# Designing a minibinder for flagellar assembly protein H

The target is flagellar assembly protein H from Limnofasciculus baicalensis.

Target sequence: MALAPLFQQKLEEAIQQGIQQGVQQGIQQGVQQGRQEGVQQGRQEGAQQGVQQGKRLIVENLLRVRFGEFSDRILPLVEPLSGLPSEDLTLLLLQFSQLSGDELGVEEVPRLVVEAFLKLRFGESDDDFARMVESLLALSSDELASLLLQLSQVSRDDFLARFGE

Starting binder: MNEEERLEAIGFTQDIIEFLRSEVKLLERILKAGEHDPKATRALIRLTKGIIREAEKIKKALENM

Folding the sequences together gives this model.
């Protein structure tokens, strides 16, 4: 009993230190990218990169806080998640916060992500929705992340030819 | 870091802060609407505010260079 409050305090301190390091690294990396692109394409594109970096910071820190060491399994999904519209991302993050913080909870993250992306791209009433979900869940996290980054560029027919079977 | 790089870093950090503040406002609306778990929503608000605080520290440090 006395160990649980002390453990919780030490966990919170480690989380805060991780947030500090993640924010510093993310800002430094984003400044370097935004500077190169902003010089050629103007400040409006730099502001959009700031928005995307903000989304990345929230996603990465939530996954680390919620899932601890198990978050490494799903970190590849941070990049595609950062591309979601803010309201859709926020609701998905609330779903992650309700999962258990252990291996079983982290194993559910890919399904929630896939369902969100497919609903946005093709609609949840699509006759092949369940088949598309199961096909994408067979991919590794790295393969899934790469596919989700490209999903907006893939027609429904091309997707079904490649993944719906 | 030269002055152009410093000013760009300040602007980029400010863009992040502004987005994160808008995210807190969205979460506060979700909390008031009561349609989602309030404990999870408050936890996400606290996380997001923590990120804002760290970004504000970085911005202030850049401004004082």
């Amino acid at each position: 009993m006395a160990l649980a409050p002390l453990f919780q305090q030490k966990l919170e301190e480690a989380i805060q230190q991780g947030i500090q390091q993640g924010v510093q690294q993310g800002i430094q990396q984003g400044v370097q990218q935004g500077r190169q692109e902003g010089v050629q394409q103007g400040r409006q594109e730099g502001a959009q990169q700031g928005v995307q970096q903000g989304k990345r910071l929230i996603v990465e820190n939530l996954l680390r806080v919620r899932f601890g060491e198990f978050s490494d399994r799903i970190l590849p999904l941070v990049e595609p998640l950062s591309g979601l519209p803010s309201e859709d991302l926020t609701l998905l993050l609330l779903q992650f916060s309700q999962l258990s913080g252990d291996e079983l909870g982290v194993e559910e993250v890919p399904r929630l992500v896939v369902e969100a992306f497919l609903k946005l791209r093709f609609g949840e009433s699509d006759d092949d929705f369940a088949r598309m979900v199961e096909s994408l869940l067979a991919l590794s996290s790295d393969e899934l992340a790469s596919l989700l980054l490209q999903l907006s560029q893939v027609s429904r027919d091309d997707f079904l030819a490649r993944f719906g079977e | 870091m030269n002055e152009e790089e410093r000013l760009e870093a300040i602007g980029f950090t400010q863009d992040i802060i502004e987005f994160l503040r808008s995210e807190v406002k969205l979460l506060e609306r979700i909390l008031k609407a009561g349609e989602h778990d309030p404990k999870a929503t408050r936890a996400l608000i606290r996380l997001t505010k923590g990120i804002i605080r760290e970004a504000e520290k970085i911005k202030k440090a850049l401004e004082n260079m």

All structures and binding effects described here are computed predictions, not experimental findings.

## Variant 1

Q: What happens on changing the binder's histidine 36 to glutamine, leucine 44 to methionine and isoleucine 51 to leucine?

A: The modelled interaction gets stronger. On the binder's second helix, Met44 keeps the contact with target Leu94 and adds Leu62 and Leu93, while Leu51 adds target Val23 to Leu57, Ile58 and Asn61. In the loop, Gln36 meets target Leu91 and Leu94 as histidine did. Flexible methionine may fit the leucine patch better, though no replacement is tested alone. All three are kept.

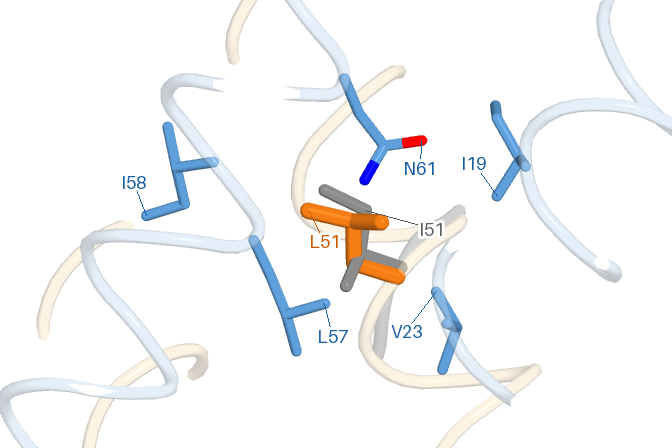
Binder isoleucine 51 to leucine near target Val23, Leu57 and Ile58, with the old side chain gray, the new one orange and target residues blue. Only one of the repeated predictions is pictured each time, with dashes for its possible hydrogen bonds; the text follows the consensus of the predictions, so the two can differ.

## Variant 2

Q: How does the best design so far respond to glutamate 8 to aspartate, leucine 20 to isoleucine and leucine 51 to isoleucine?

A: Predicted affinity is essentially unchanged. Each replacement preserves its chemistry and its target partners: Arg35 for Asp8, Gly54 and Ile58 for Ile20, and the patch around Leu57 for Ile51. Small gains elsewhere may offset binder Glu23 losing contact with target Thr90. The variant is not kept.

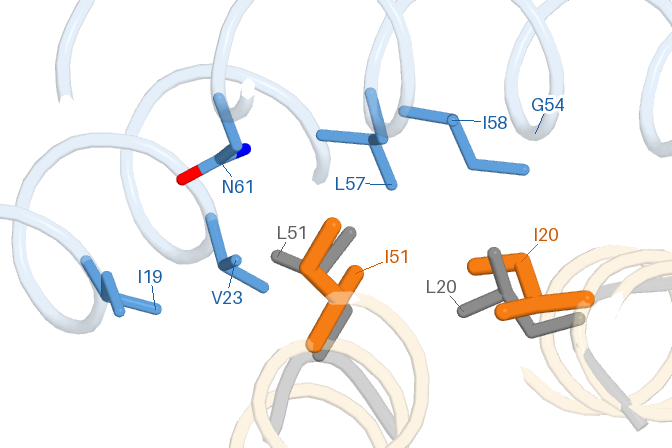
Binder leucines 20 and 51 to isoleucine, near target Gly54, Leu57 and Ile58.

## Variant 3

Q: What follows from leucine 27 to glutamine, leucine 47 to glutamine and leucine 51 to phenylalanine?

A: This combination is expected to reduce affinity sharply, and the binder cannot be placed reliably. Leu27 had touched target Thr90, and Leu47 target Asn61 and Leu62. Polar glutamines probably serve these sites poorly, and phenylalanine may crowd position 51. The variant is dropped.

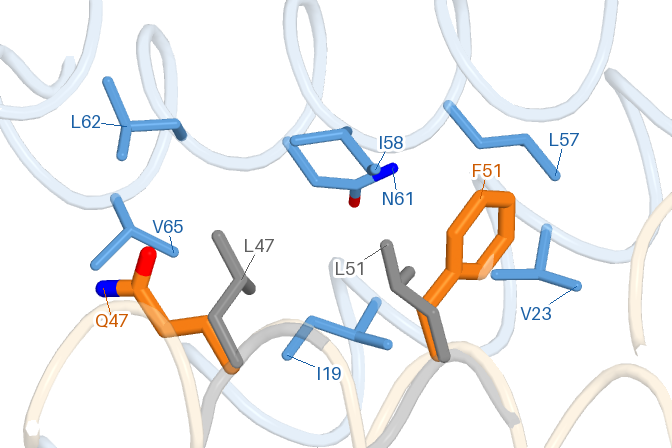
Binder leucine 51 to phenylalanine and leucine 47 to glutamine, overlaid on the earlier pose near target Ile58, Asn61 and Leu62.

## Variant 4

Q: What is the effect of glutamate 8 to arginine, glutamine 36 to isoleucine and alanine 55 to valine?

A: The modelled interaction becomes much weaker. Position 8, on the first helix, trades target Arg35 for Gly34, perhaps because like charges repel. Ile36 loses target Leu91, Val55 only grazes target Val23, and binder Met44 loses target Leu62. None of the replacements is kept.

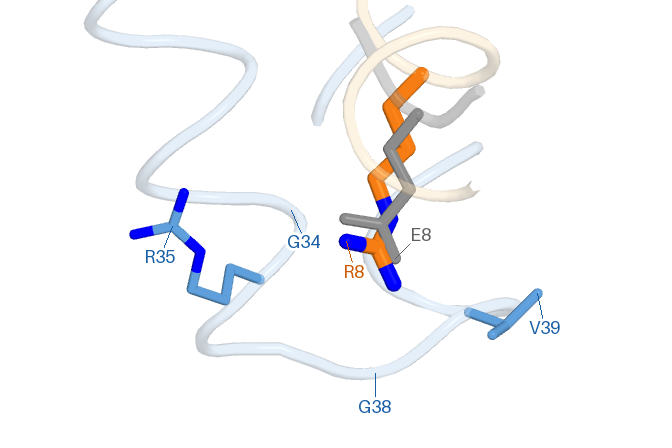
Binder glutamate 8 to arginine, near target Gly34 and Arg35.

## Variant 5

Q: How do aspartate 15 to valine, isoleucine 16 to threonine and alanine 55 to leucine fare together?

A: They are expected to reduce affinity. Val15 touches target Ala47 and Gly50, and Leu55 reaches target Val23. Thr16 exchanges isoleucine's packing against target Gly50 and Gln53 for a hydrogen bond to the Gly50 backbone. These mixed shifts do not clearly explain the decline, and the variant is set aside.

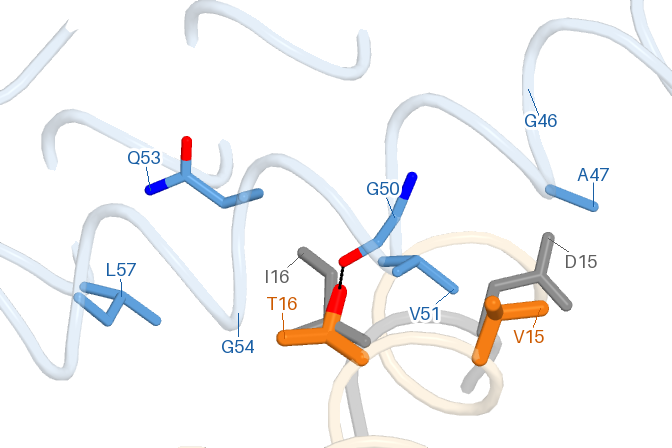
Binder isoleucine 16 to threonine and aspartate 15 to valine, near target Ala47, Gly50 and Gln53.

## Variant 6

Q: What comes of leucine 26 to arginine, leucine 47 to serine and glutamate 54 to asparagine?

A: Predicted affinity falls steeply, with no dependable binding arrangement. Leu26 had rested against target Glu87 and Thr90, and Glu54 against target Gln20 and Val23. Serine is probably too small and polar to cover target Leu62 as Leu47 did, though the other replacements may contribute. The variant is discarded.

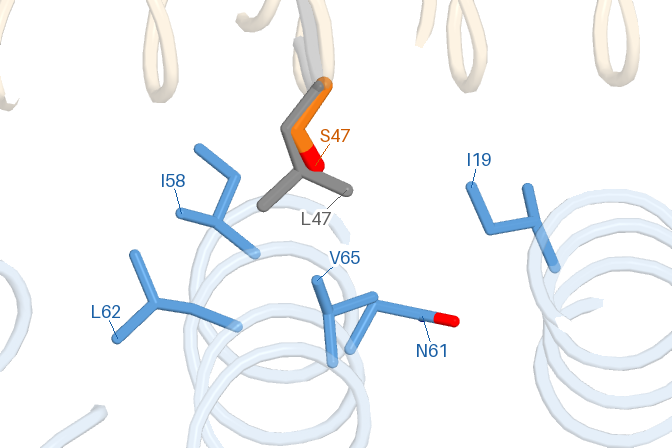
Binder leucine 47 to serine, overlaid on the earlier pose near target Asn61 and Leu62.

## Variant 7

Q: What about glutamate 23 to aspartate, methionine 44 to arginine and leucine 51 to phenylalanine?

A: The modelled interaction is far weaker, and the binder's position is uncertain. Shorter aspartate may miss the hydrogen bond Glu23 made to target Thr90. Arginine would bring a charge among target Leu62, Leu93 and Leu94, and phenylalanine again enlarges position 51. Nothing carries forward.

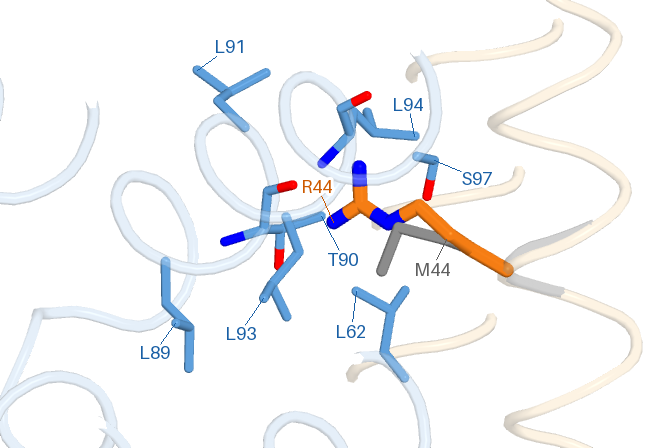
Binder methionine 44 to arginine, overlaid on the earlier pose near target Leu62, Leu93 and Leu94.

## Variant 8

Q: What results from glutamate 5 to proline, leucine 51 to glutamine and isoleucine 58 to valine?

A: A large reduction in affinity is expected. Gln51 hydrogen-bonds to the backbone of target Leu57, but that may not repay placing an amide beside target Val23 and Ile58. The smaller Val58 keeps target Ile27 and loses Gln24, while Pro5 still meets target Arg35. The variant is dropped.

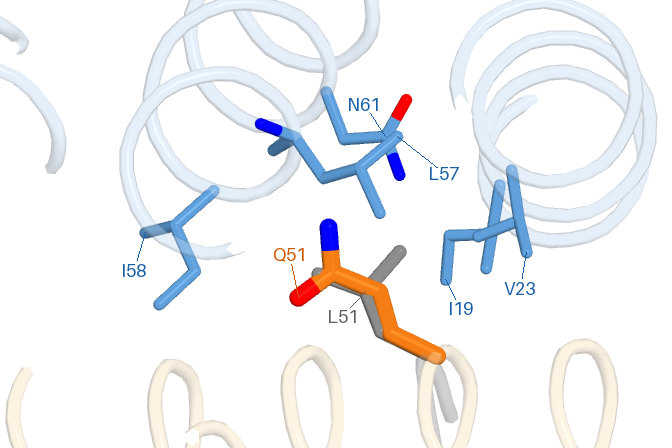
Binder leucine 51 to glutamine, near target Val23, Leu57 and Ile58.

## Variant 9

Q: How does the binder take glutamate 8 to glutamine, leucine 27 to isoleucine and leucine 51 to histidine?

A: Modelled binding weakens greatly, and no trustworthy pose emerges. Gln8 removes a negative charge beside target Arg35, and Ile27 reshapes the side chain that met target Thr90. Histidine's polar ring is a plausible misfit against target Leu57 and Ile58. These replacements are left behind.

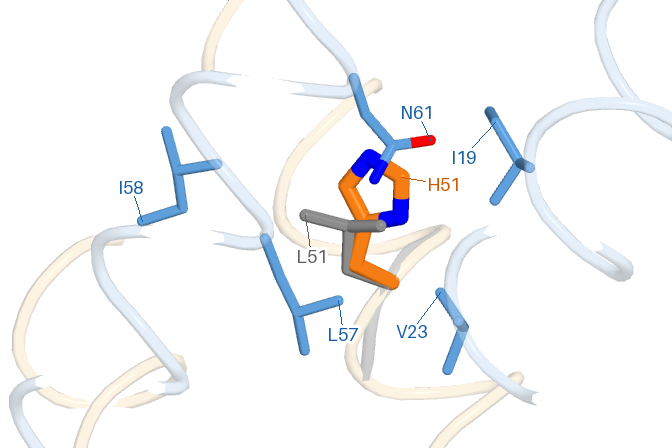
Binder leucine 51 to histidine, overlaid on the earlier pose near target Val23, Leu57 and Ile58.

## Variant 10

Q: What happens with phenylalanine 12 to serine, aspartate 15 to tryptophan and aspartate 37 to glycine?

A: These are expected to reduce affinity substantially. Phe12 had covered target Gly30, Val31, Gln49, Gly50 and Gln53, whereas serine only brushes Gly30. Glycines leave a shallow surface that probably suits a flat ring. Trp15 adds target Gly46, and Gly37 in the loop nearly loses target Gln98. The variant is not kept.

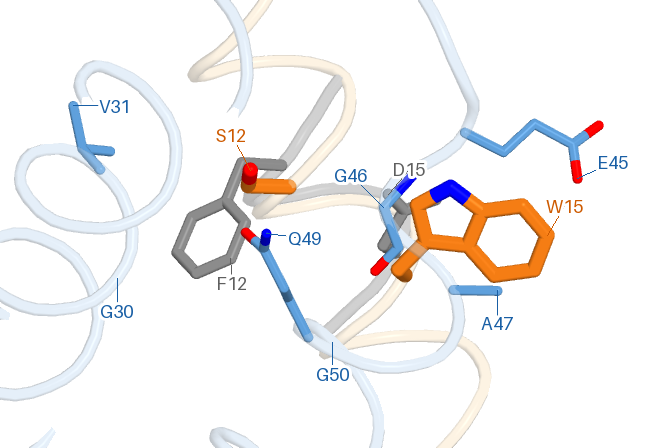
Binder phenylalanine 12 to serine and aspartate 15 to tryptophan, near target Gly30, Ala47 and Gly50.

## Variant 11

Q: What do threonine 48 to valine and lysine 57 to alanine do?

A: They are expected to enhance affinity. On the second helix, Thr48 had no consistent partner, but similarly sized valine sits against target Ile58. Exchanging a hydroxyl for a methyl plausibly suits this hydrophobic neighbor. Ala57 gives up only a faint contact with target Gln20, and binder Asp15 gains a hydrogen bond to the backbone of target Ala47. Both replacements join the best design so far.

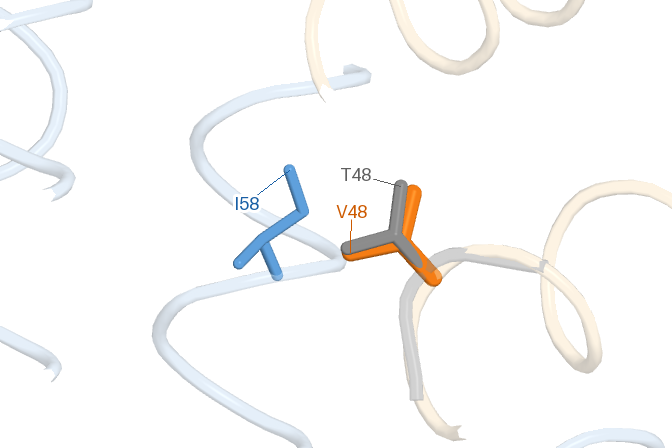
Binder threonine 48 to valine, near target Ile58.

## Variant 12

Q: What is the result of isoleucine 16 to threonine, threonine 41 to valine and alanine 55 to asparagine?

A: The modelled interaction strengthens. Val41 settles against target Leu94, which threonine only skimmed, and binder Leu47 gains target Ile58. Thr16 keeps target Gln53 but loses Gly50, and Asn55 lightly touches target Leu57. The added hydrophobic packing is a plausible cause; Thr16 also appeared in the weaker variant 5, so its own effect is unclear. All three carry forward.

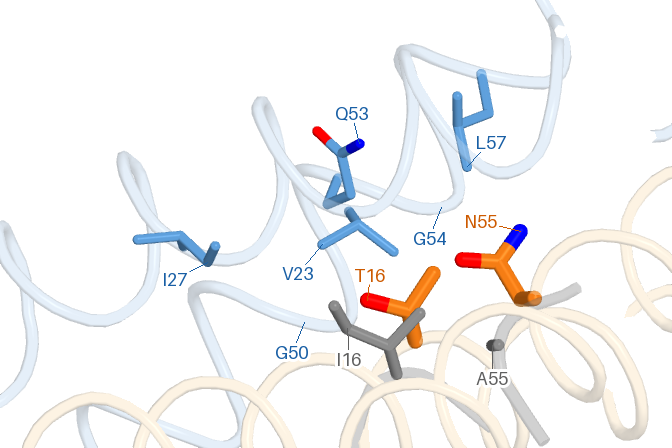
Binder isoleucine 16 to threonine and alanine 55 to asparagine, near target Val23, Gln53 and Leu57.

## Variant 13

Q: How do leucine 26 to glycine, leucine 51 to asparagine and leucine 62 to tryptophan perform?

A: Predicted affinity drops heavily. Gly26 loses target Glu87 and Thr90 and may loosen the first helix. Asn51 hydrogen-bonds to target Asn61 but abandons Leu57 and Ile58. Trp62 spreads over target Ile27, Gly30 and Val31, apparently without compensating. The variant is discarded.

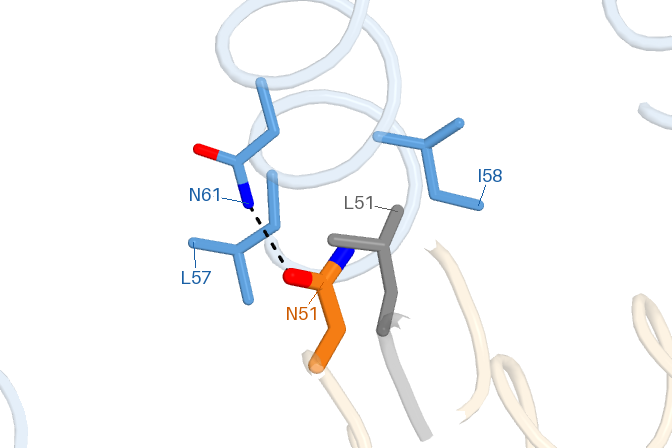
Binder leucine 51 to asparagine, near target Leu57, Ile58 and Asn61.

## Variant 14

Q: What follows from leucine 26 to phenylalanine and leucine 47 to arginine?

A: The modelled interaction gets much weaker. Phe26 retains target Glu87 and Thr90, although binder Glu23 loses its packing against Thr90. Arg47 forfeits target Ile58 and Leu62 and only grazes Asn61 and Val65. A charge at this hydrophobic site seems the likelier cause. Neither replacement is kept.

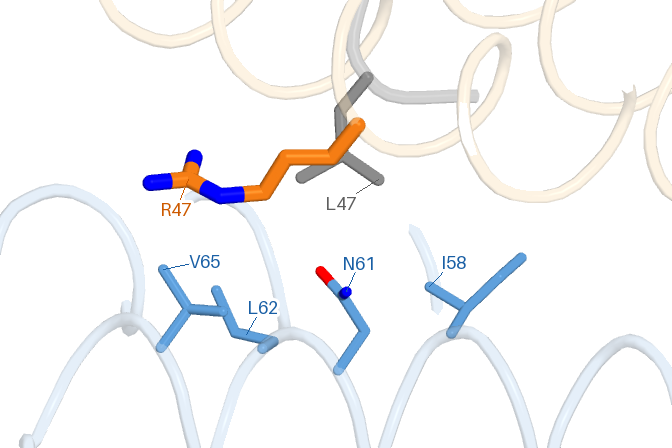
Binder leucine 47 to arginine, near target Ile58, Asn61 and Leu62.

## Variant 15

Q: What is the effect of aspartate 37 to tyrosine and leucine 51 to isoleucine?

A: Affinity is expected to stay about level. Tyr37 makes fuller contact with target Gln98, and Ile51 keeps target Leu57 and Ile58 while adding Asn61, but binder Leu47 loses Ile58. As in variant 2, position 51 appears to accept either isomer. The best design so far stands.

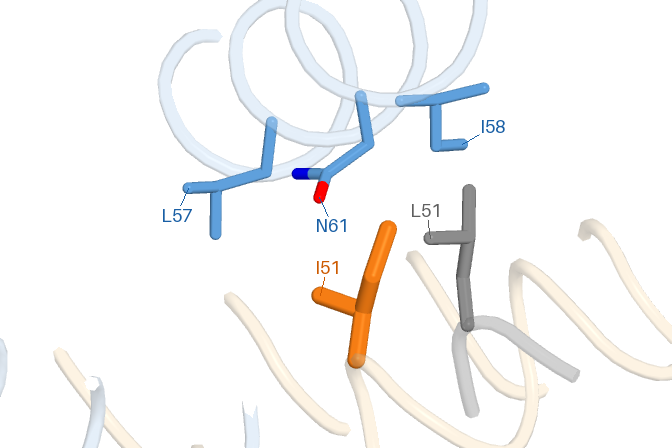
Binder leucine 51 to isoleucine, near target Leu57, Ile58 and Asn61.

## Variant 16

Q: What comes of glutamate 5 to phenylalanine, aspartate 15 to tryptophan and phenylalanine 19 to asparagine?

A: Modelled binding is considerably weaker. Trp15 removes aspartate's salt bridge with target Arg43. Phe19 had lain across target Val51, Gly54 and Lys55; asparagine keeps Val51 and hydrogen-bonds to the Lys55 backbone but uncovers Gly54. These losses probably outweigh Phe5's new contacts with target Gln28, Val31 and Arg35. The variant is dropped.

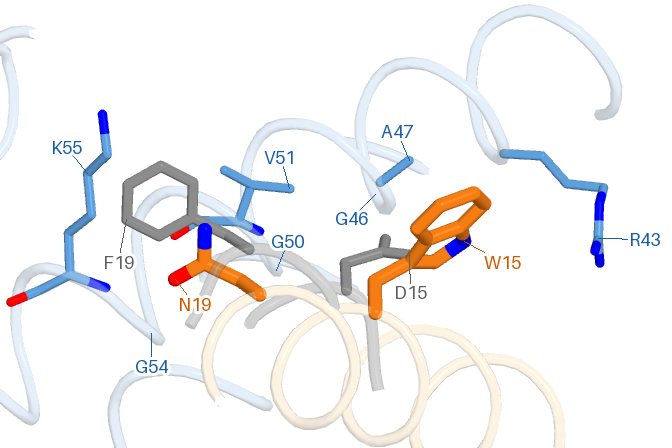
Binder phenylalanine 19 to asparagine and aspartate 15 to tryptophan, near target Arg43, Val51 and Gly54.

## Variant 17

Q: What happens with phenylalanine 12 to leucine, glutamate 23 to arginine and leucine 51 to tryptophan?

A: The set is expected to reduce affinity severely, leaving the binder's placement unresolved. Leu12 removes the ring from target Gln49, Gly50 and Gln53, and Arg23 reverses the charge of target Thr90's hydrogen-bond partner. Tryptophan may be too large beside target Leu57 and Ile58. None is kept.

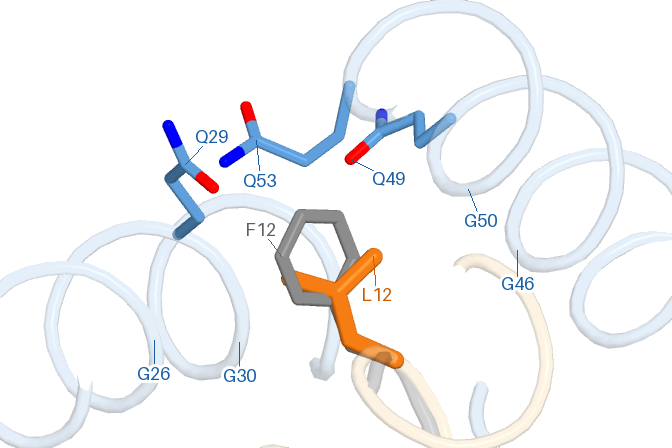
Binder phenylalanine 12 to leucine, overlaid on the earlier pose near target Gln49, Gly50 and Gln53.

## What this target wants from a binder

Variant 12 is the best overall, combining its replacements with those of variants 1 and 11. Its modelled interface is confident, and its predicted binding is far stronger than the starting binder's.

Final binder: MNEEERLEAIGFTQDTIEFLRSEVKLLERILKAGEQDPKAVRAMIRLVKGLIRENEAIKKALENM

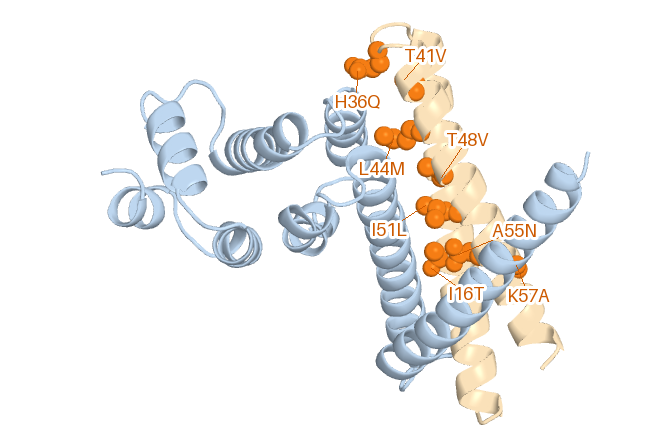
The final complex, with the target pale blue, the binder pale orange and side chains that differ from the start as orange spheres.

Because replacements came in groups, each position's role is an inference. On the binder's first helix, the predictions favor flat rings at Phe12 and Phe19, over target Gly50 and Gly54. They also favor Asp15 for a salt bridge with target Arg43, Glu23 for a hydrogen bond to target Thr90, and aliphatic side chains at 20, 26, 27 and 30.

On the second helix, they favor moderately sized hydrophobic residues: Val41 and Met44 against the target's leucine patch around Leu94, and Leu47, Val48 and leucine or isoleucine at 51 around target Ile58.

The predictions argue against polar or charged residues at binder positions 44, 47 and 51, rings at 51, and smaller side chains at 12 and 19. Variants that traded hydrophobic packing at 19 or 51 for a new hydrogen bond were all predicted to bind much more weakly.